# Substitutions in a nanobody designed against a MarR family repressor

The target was the MarR family 2-MHQ and catechol resistance regulon transcriptional repressor from Abyssicoccus albus.

Target sequence: MSEEKSLKSWVILSRAFHAVEKKTAEDIRQYGVSPTEFGVLELLYHKGKQPIQKIAQSILLTSGSMTYVIQKLEKEGYIRKSVCENDKRVTYIKLSTKGLLLIGEAFPKHAKAVNKIFENLTETEQVELQNLLKKVGKS

Starting nanobody, numbered sequentially along the chain: EVQLVESGGGLVQTGGSLRLSCTASGSTSAFLIFGWYRQVPGTQYELVAGISRRGRTAYEDSVKGRFTISRDNAKNTLYLQMNSLKPEDTGMYYCAGRYPTPGKYSWGQGTQVTVSS

In silico complex, binder last:
């Protein structure tokens, strides 16, 4: 046991993350949106209409960065804002028709690209990796 | 680049139907999204109905169930069947295809749809 093993684990995790992030960003670039914009579209694709605050929490962005991303996606015609009928102070974000078609075309191909990144792991190894990372992320 | 020419617009009474056509100068297989846009107030264009490269269709909520988009690849033609038309459907309708390249589109010149009460 020791600080040496923990430091090594952190270095390995950091390098693995950057390698995966680089490959996913390269795949996303072909759809003409940033990785953060893609993350918002993907979230809305799977979860449907969401309050802005929920989106920011789910993709771990500051409120300032979220405002910029939402404005850009709205200007490009990929999302719409609406006000909650039961609470006019709450603003929801949903996919537009254009956004739905873009992410619906992109997501299956992106999922295959992500799957290829992890192809060197067996199914059992991938599940074990998930469990170990959850333990680390909970501390 | 693919050239797009719309036709089929016109004046129609509320409850009527129109069929828009968009003929392409060549294959439309390069488009990620191929569809019909309508200009809303300002300079914004709204995708009213679209087909993805893989054939998935989607519609604006306001036209869902009334409009049907379809494509004939042998004729390089995109169609929009517009049924149960309302005055709110009045506008200039553009056929357009979005290429994979960011911001790159082929646009038609538009066809006017006017729905009278």
């Amino acid at each position: 046991m020791s600080e040496e093993k923990s430091l090594k684990s952190w270095v390995i995790l950091s390098r693995a993350f950057h390698a995966v992030e680089k490959k996913t960003a390269e795949d996303i670039r072909q759809y003409g949106v940033s990785p953060t914009e893609f993350g918002v579209l993907e979230l809305l694709y799977h979860k449907g209409k969401q309050p802005i605050q929920k989106i920011a929490q789910s993709i771990l962005l500051t409120s300032g960065s979220m405002t910029y991303v939402i404005q850009k996606l709205e200007k490009e015609g990929y999302i719409r804002k609406s006000v909650c009928e039961n609470d006019k102070r709450v603003t929801y974000i949903k996919l537009s028709t254009k956004g739905l078609l873009l992410i619906g075309e992109a997501f299956p191909k992106h999922a295959k690209a992500v799957n290829k990144i992890f192809e060197n792991l067996t199914e059992t190894e991938q599940v074990e990796l998930q469990n170990l990372l959850k333990k680390v992320g909970k501390s | 680049e693919v050239q797009l020419v719309e036709s089929g617009g016109g004046l129609v009474q509320t409850g009527g139907s129109l069929r828009l056509s968009c003929t392409a100068s060549g294959s439309t297989s390069a488009f990620l999204i191929f569809g019909w846009y309508r200009q809303v107030p300002g300079t914004q264009y709204e995708l009213v109905a679209g087909i993805s490269r893989r054939g998935r269709t989607a519609y604006e909520d306001s036209v869902k169930g009334r409009f049907t988009i379809s494509r004939d690849n042998a004729k390089n033609t995109l169609y929009l069947q517009m049924n149960s038309l309302k005055p709110e459907d009045t506008g200039m309708y553009y056929c357009a295809g979005r290429y994979p390249t960011p911001g790159k589109y082929s646009w038609g010149q538009g066809t006017q749809v006017t729905v009278s009460s």

All structures and outcomes described here were computed, and none was confirmed by experiment.

## Trial 1: S52K

The substitution S52K, in the binder's CDR2, greatly reduced predicted binding. Serine had rested against target E105, on a helix, whereas the lysine variant could not be placed reliably on the target. Although lysine can pair with glutamate, its long side chain probably needed more room than this position offered. The starting design remained the parent sequence.

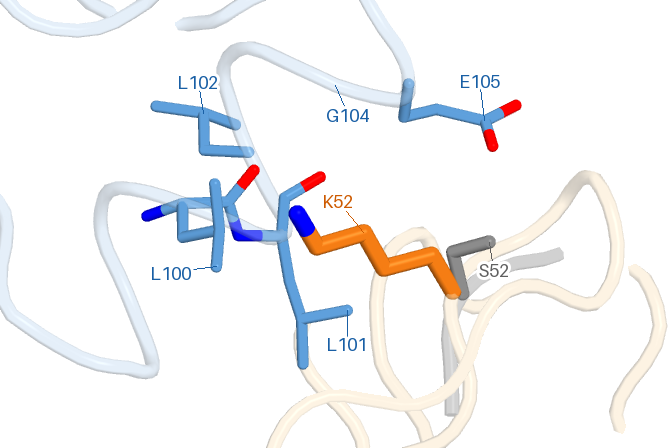
S52K laid onto the parent's pose near target L101 and E105, with the old side chain in gray, the new one in orange and target residues in blue. Each close-up shows one of several predicted models, with close polar atoms joined by dashes; some don't hold up in repeat predictions, and the text doesn't count them.

## Trial 2: G50V/R98A

G50V/R98A underperformed the parent sequence by a wide margin in silico. Binder G50, in CDR2, had only grazed target L101, while R98, in CDR3, had hydrogen-bonded to target Y78 and the backbone of target Y31. No dependable complex emerged for the variant. Valine may have crowded the interface, and alanine cannot replace arginine's hydrogen bonds, but the two effects could not be separated.

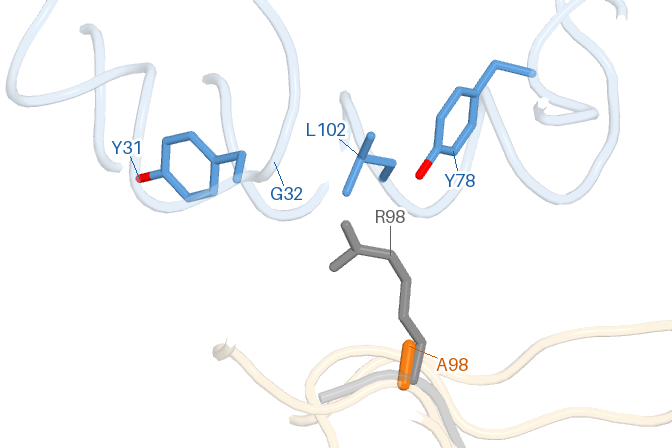
R98A laid onto the parent's pose beside target Y31, G32, Y78 and L102.

## Trial 3: A58L

With A58L in CDR2, the modelled interface deteriorated. The alanine methyl group had lain against target L101, and with leucine the binder's placement became uncertain. A hydrophobic neighbour does not always reward a larger hydrophobic side chain, and alanine may already have filled the available space.

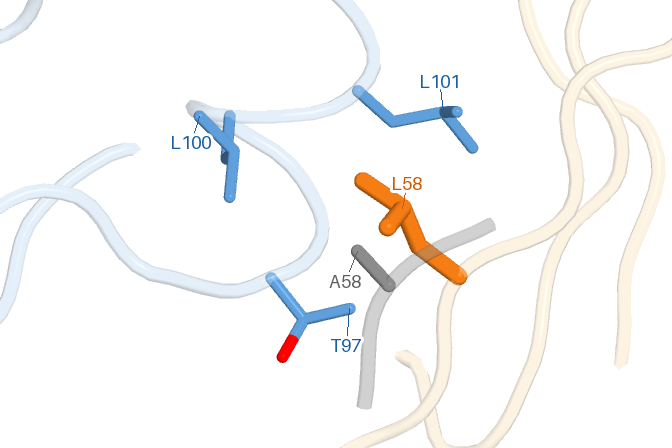
A58L with target T97, L100 and L101.

## Trial 4: S52L/R98Q

The S52L/R98Q variant was expected to be a much weaker binder than the parent sequence. It altered both the serine beside target E105 and the arginine that reached target Y31 and Y78, and it yielded no trustworthy binding geometry. Leucine adds bulk and lacks a hydroxyl, while glutamine is shorter than arginine and uncharged. Either change could have been responsible.

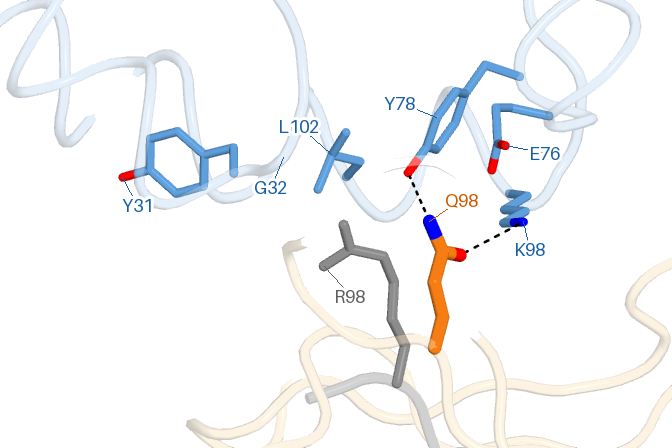
R98Q among target Y31, G32, E76 and Y78.

## Trial 5: Y105F

Predicted binding fell sharply with Y105F in CDR3. Binder Y105 had formed a hydrogen bond to target K98, and the phenylalanine variant had no well-defined position on the target. Because this substitution keeps the ring and removes only the hydroxyl, the result suggested that the polar contact was important.

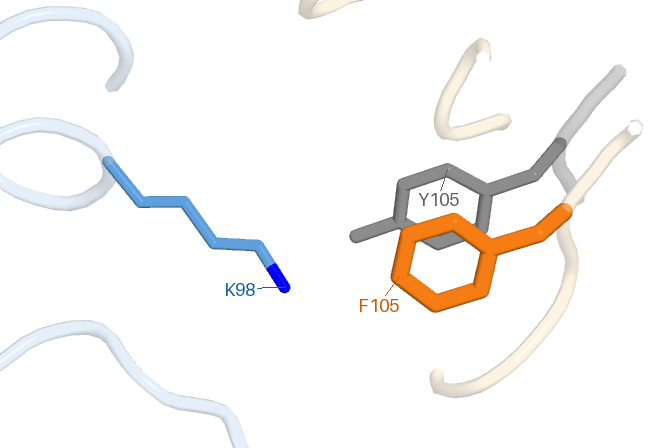
Y105F beside target K98.

## Trial 6: S52K/R56M

The CDR2 pair S52K/R56M strongly underperformed in silico. In the parent sequence, S52 had met target E105 and R56 had hydrogen-bonded to target Y45; the variant's contacts could not be assigned with confidence. S52K alone had already caused a large loss, so this trial revealed little about methionine at position 56.

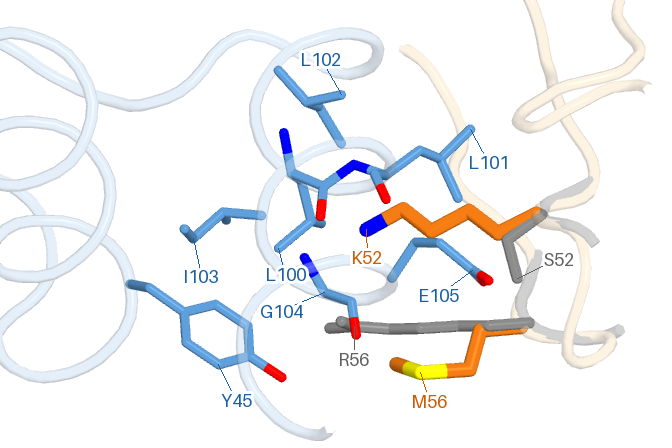
S52K/R56M laid onto the parent's pose near target Y45, L101, G104 and E105.

## Trial 7: G50D

G50D caused the modelled interface to deteriorate severely. Glycine had made only glancing contact with target L101, and the aspartate variant gave no reliable complex. A carboxylate here would plausibly be both cramped and poorly solvated beside the nonpolar leucine.

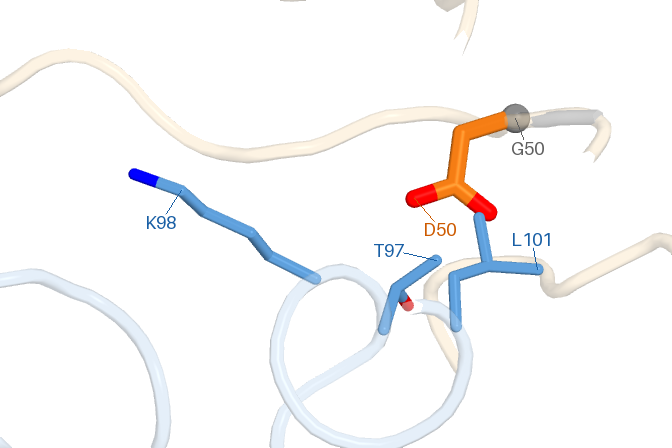
G50D laid onto the parent's pose near target T97, K98 and L101.

## Trial 8: R56L

R56L improved predicted binding. The arginine's hydrogen bond to target Y45 gave way to leucine contacts with target L101 and G104. These residues lie about one helical turn apart, and glycine, having no side chain, leaves a shallow surface that a nonpolar group can cover. That fit probably outweighed the lost hydrogen bond. R56L was carried into the parent sequence.

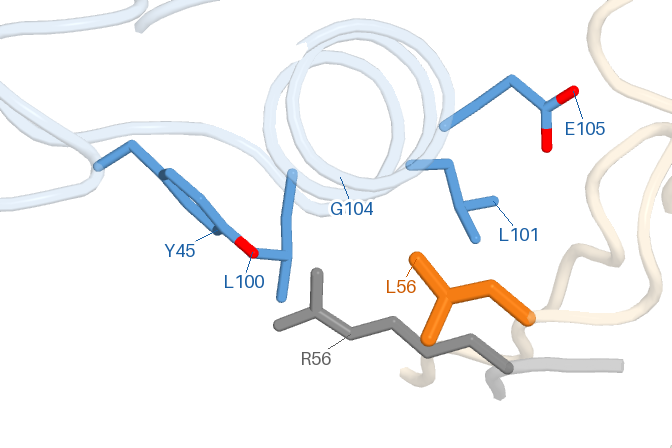
R56L with target Y45, L101 and G104.

## Trial 9: L32P/T57A

Against the new parent sequence, L32P/T57A underperformed heavily in silico. Binder L32, in CDR1, had leaned on target Y31, while T57, in CDR2, had scarcely reached target L101. The variant's placement was unresolved. Proline could have removed a hydrophobic contact and distorted the loop, although a contribution from T57A could not be excluded.

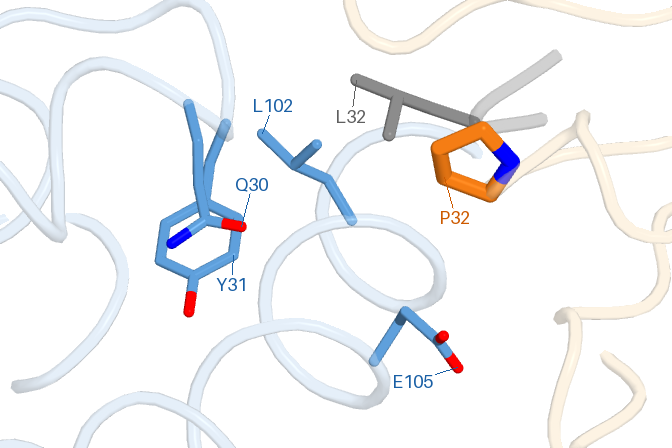
L32P near target Q30, Y31, L102 and E105.

## Trial 10: I33W

I33W, in CDR1, was expected to give a weaker binder. Isoleucine had nestled against target K98, L101 and L102, and tryptophan kept K98 and L101 but lost L102.

The effects spread across the interface. Binder L32 exchanged target Y31 for E105, binder L56 exchanged target G104 for L100, and binder A58 gained contact with target T97. Binder R98 also lost its hydrogen bond to target Y78. The large indole ring appeared to shift the nanobody into a less favorable fit.

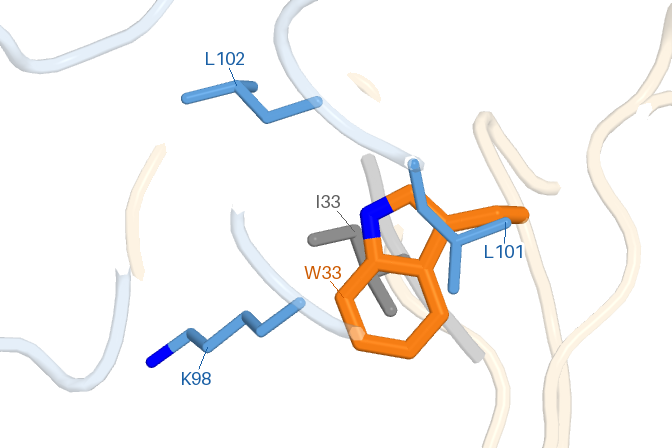
I33W against target K98, L101 and L102.

## Trial 11: S52T

The modelled interface improved with S52T. In the current parent sequence, serine both touched target E105 and hydrogen-bonded to it. Threonine preserved these interactions and also reached target L101. Unlike lysine or leucine, it retains the hydroxyl and adds only a methyl group, which seemed to suit a narrow space between a charged and a nonpolar residue. S52T joined R56L in the parent sequence.

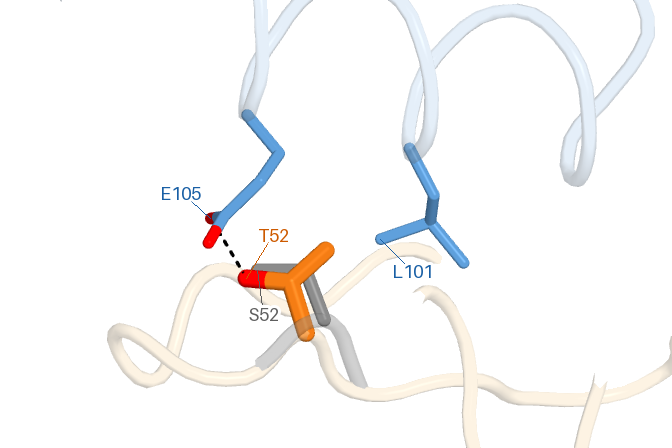
S52T with target L101 and E105.

## Trial 12: R54S

R54S, in CDR2, outperformed the parent sequence in silico. Arginine had lain against target E105, formed a salt bridge with it and hydrogen-bonded to the backbone of target G104 and E105. Serine kept the hydrogen bond from the binder's backbone to E105 and made another through its hydroxyl.

A close approach between binder R53 and target K109, both positively charged, also disappeared. Relief of that repulsion, together with a compact hydrogen-bonding arrangement, may explain why the salt bridge was dispensable. R54S was retained.

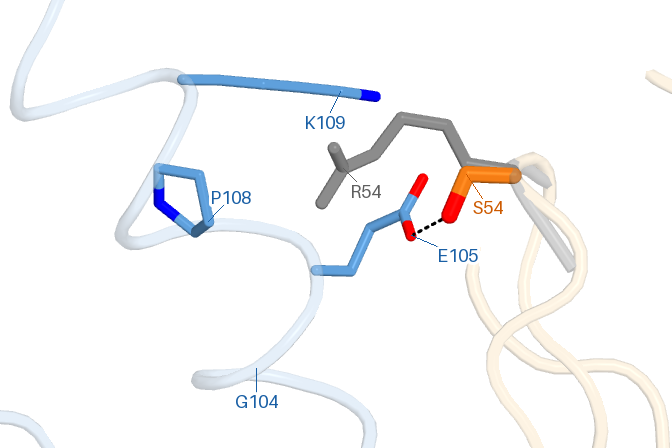
R54S near target G104, E105, P108 and K109.

## Trial 13: A58V

Predicted binding was greatly reduced by A58V. Alanine still sat against target L101, and the valine variant could not be positioned with confidence. Leucine had also been unfavorable here, in an earlier parent sequence, so the site appeared to tolerate little beyond a methyl group.

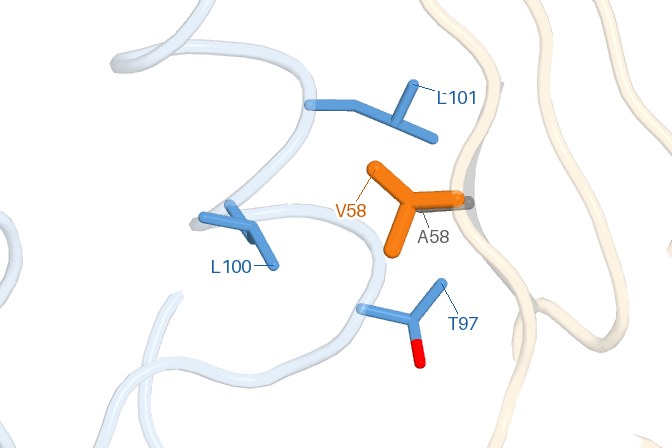
A58V with target T97, L100 and L101.

## Trial 14: R98K/P100K

The CDR3 variant R98K/P100K was expected to be a stronger binder. In this parent sequence, binder R98 had hydrogen-bonded to target Y78 and the backbone of target G32. Lysine kept the bond to Y78, lay against that residue and formed a salt bridge with target E76. Binder P100 had only skimmed target R29 through G32, whereas K100 settled against Q30.

Elsewhere, binder framework residue Y37 gained contact with target K98, the backbone of binder G103 hydrogen-bonded to target E76, and binder P102 lost contact with target G32. Engagement of E76 was a plausible source of the gain, but neither substitution was tested alone. Both entered the parent sequence.

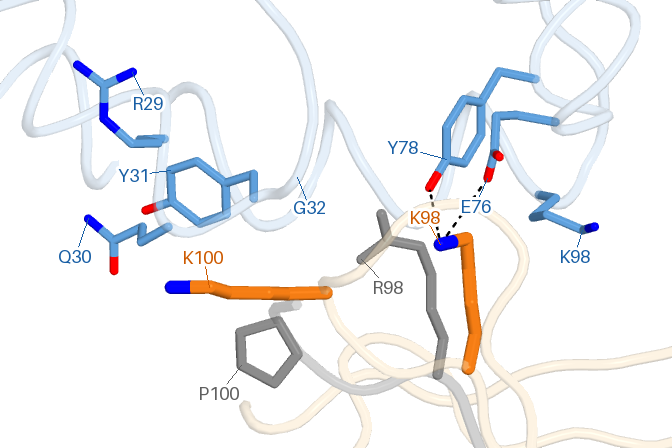
R98K/P100K with target Q30, G32, E76 and Y78.

## Trial 15: G50P

With G50P, the modelled interface deteriorated markedly. Proline made fuller contact with target L101 than glycine had, but binder I33 and L56 both lost their contact with that leucine. Binder Y37 also parted from target K98, while L56 gained target E105. In keeping with the earlier substitutions at position 50, added bulk seemed to obstruct the surrounding fit.

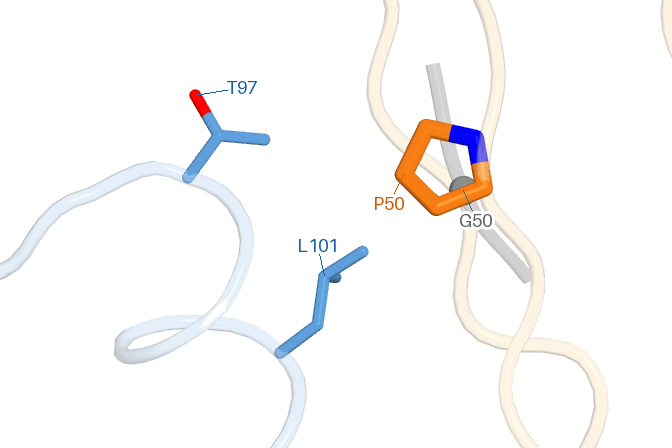
G50P beside target T97 and L101.

## Trial 16: G50R/S54T

G50R/S54T fell far short of the parent sequence in silico. Binder G50 had been at the edge of contact with target L101, and S54 had hydrogen-bonded to target E105; no credible arrangement was found for the variant. The other results at position 50 made arginine the likelier cause, although the effect of S54T was not isolated.

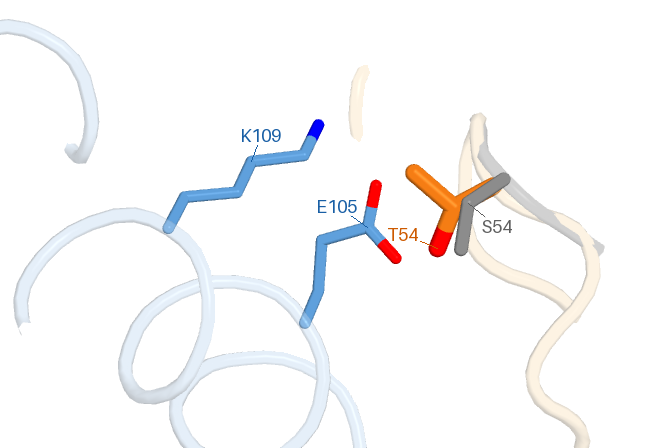
S54T laid onto the parent's pose near target E105 and K109.

## Trial 17: I33V/G103R

I33V/G103R sharply reduced predicted binding. Valine kept isoleucine's contact with target L101 but no longer reached target K98. In CDR3, arginine replaced glycine's backbone hydrogen bond to target E76 with a salt bridge, while binder K98 lost its own salt bridge to E76 and its hydrogen bond to target Y78.

Binder Y37 also lost target K98, and binder R53 again approached the like-charged target K109. New contacts from binder A58 to target L100 and from the backbone of binder Y59 to target T97 did not compensate. The arginine may have competed with the binder's lysine for E76, but the smaller side chain at position 33 could also have contributed.

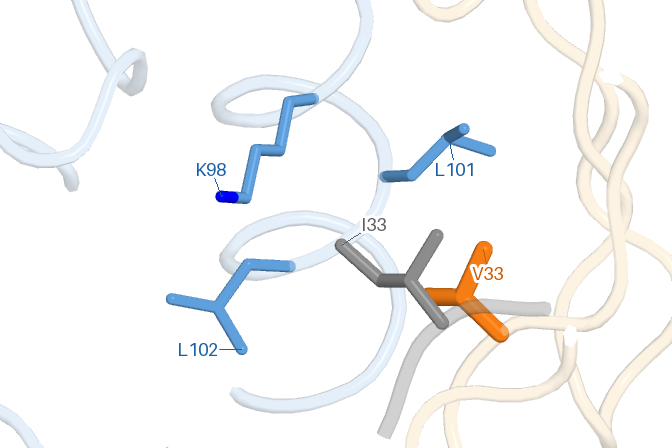
I33V with target K98, L101 and L102.

## The final design and the target's preferences

The best design carried S52T/R54S/R56L/R98K/P100K. It far outperformed the starting nanobody in silico, and its interface was predicted with confidence.

Final sequence: EVQLVESGGGLVQTGGSLRLSCTASGSTSAFLIFGWYRQVPGTQYELVAGITRSGLTAYEDSVKGRFTISRDNAKNTLYLQMNSLKPEDTGMYYCAGKYKTPGKYSWGQGTQVTVSS

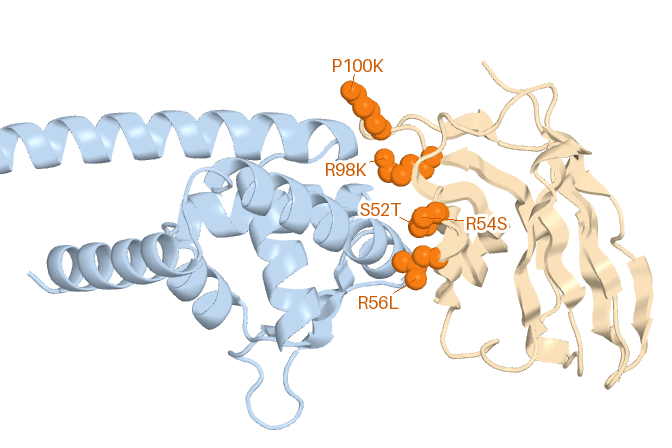
The final complex, with the target in pale blue, the binder in pale orange and the side chains of S52T/R54S/R56L/R98K/P100K as orange spheres.

The predictions favored a closely fitted nonpolar surface around target L101, supplied by binder I33, T52, L56 and A58, with L56 also covering target G104. Framework residues supported this patch, L47 meeting target T97 and K98, and Y37 meeting target K98. Beside target E105, the preferred binder side chains were small and carried a hydroxyl: threonine at 52 and serine at 54.

In CDR3, the predictions favored lysines at 98 and 100 as a pair, the first engaging target E76 and Y78 and the second target Q30. They also favored tyrosine at 105, with its hydroxyl available to target K98.

The changes to avoid in the binder, according to these models, were replacing G50, enlarging A58, and placing lysine at 52, tryptophan at 33 or phenylalanine at 105. Keeping L32 against target Y31 and G103 beside target E76 also appeared prudent, although those positions were changed only in combination with others.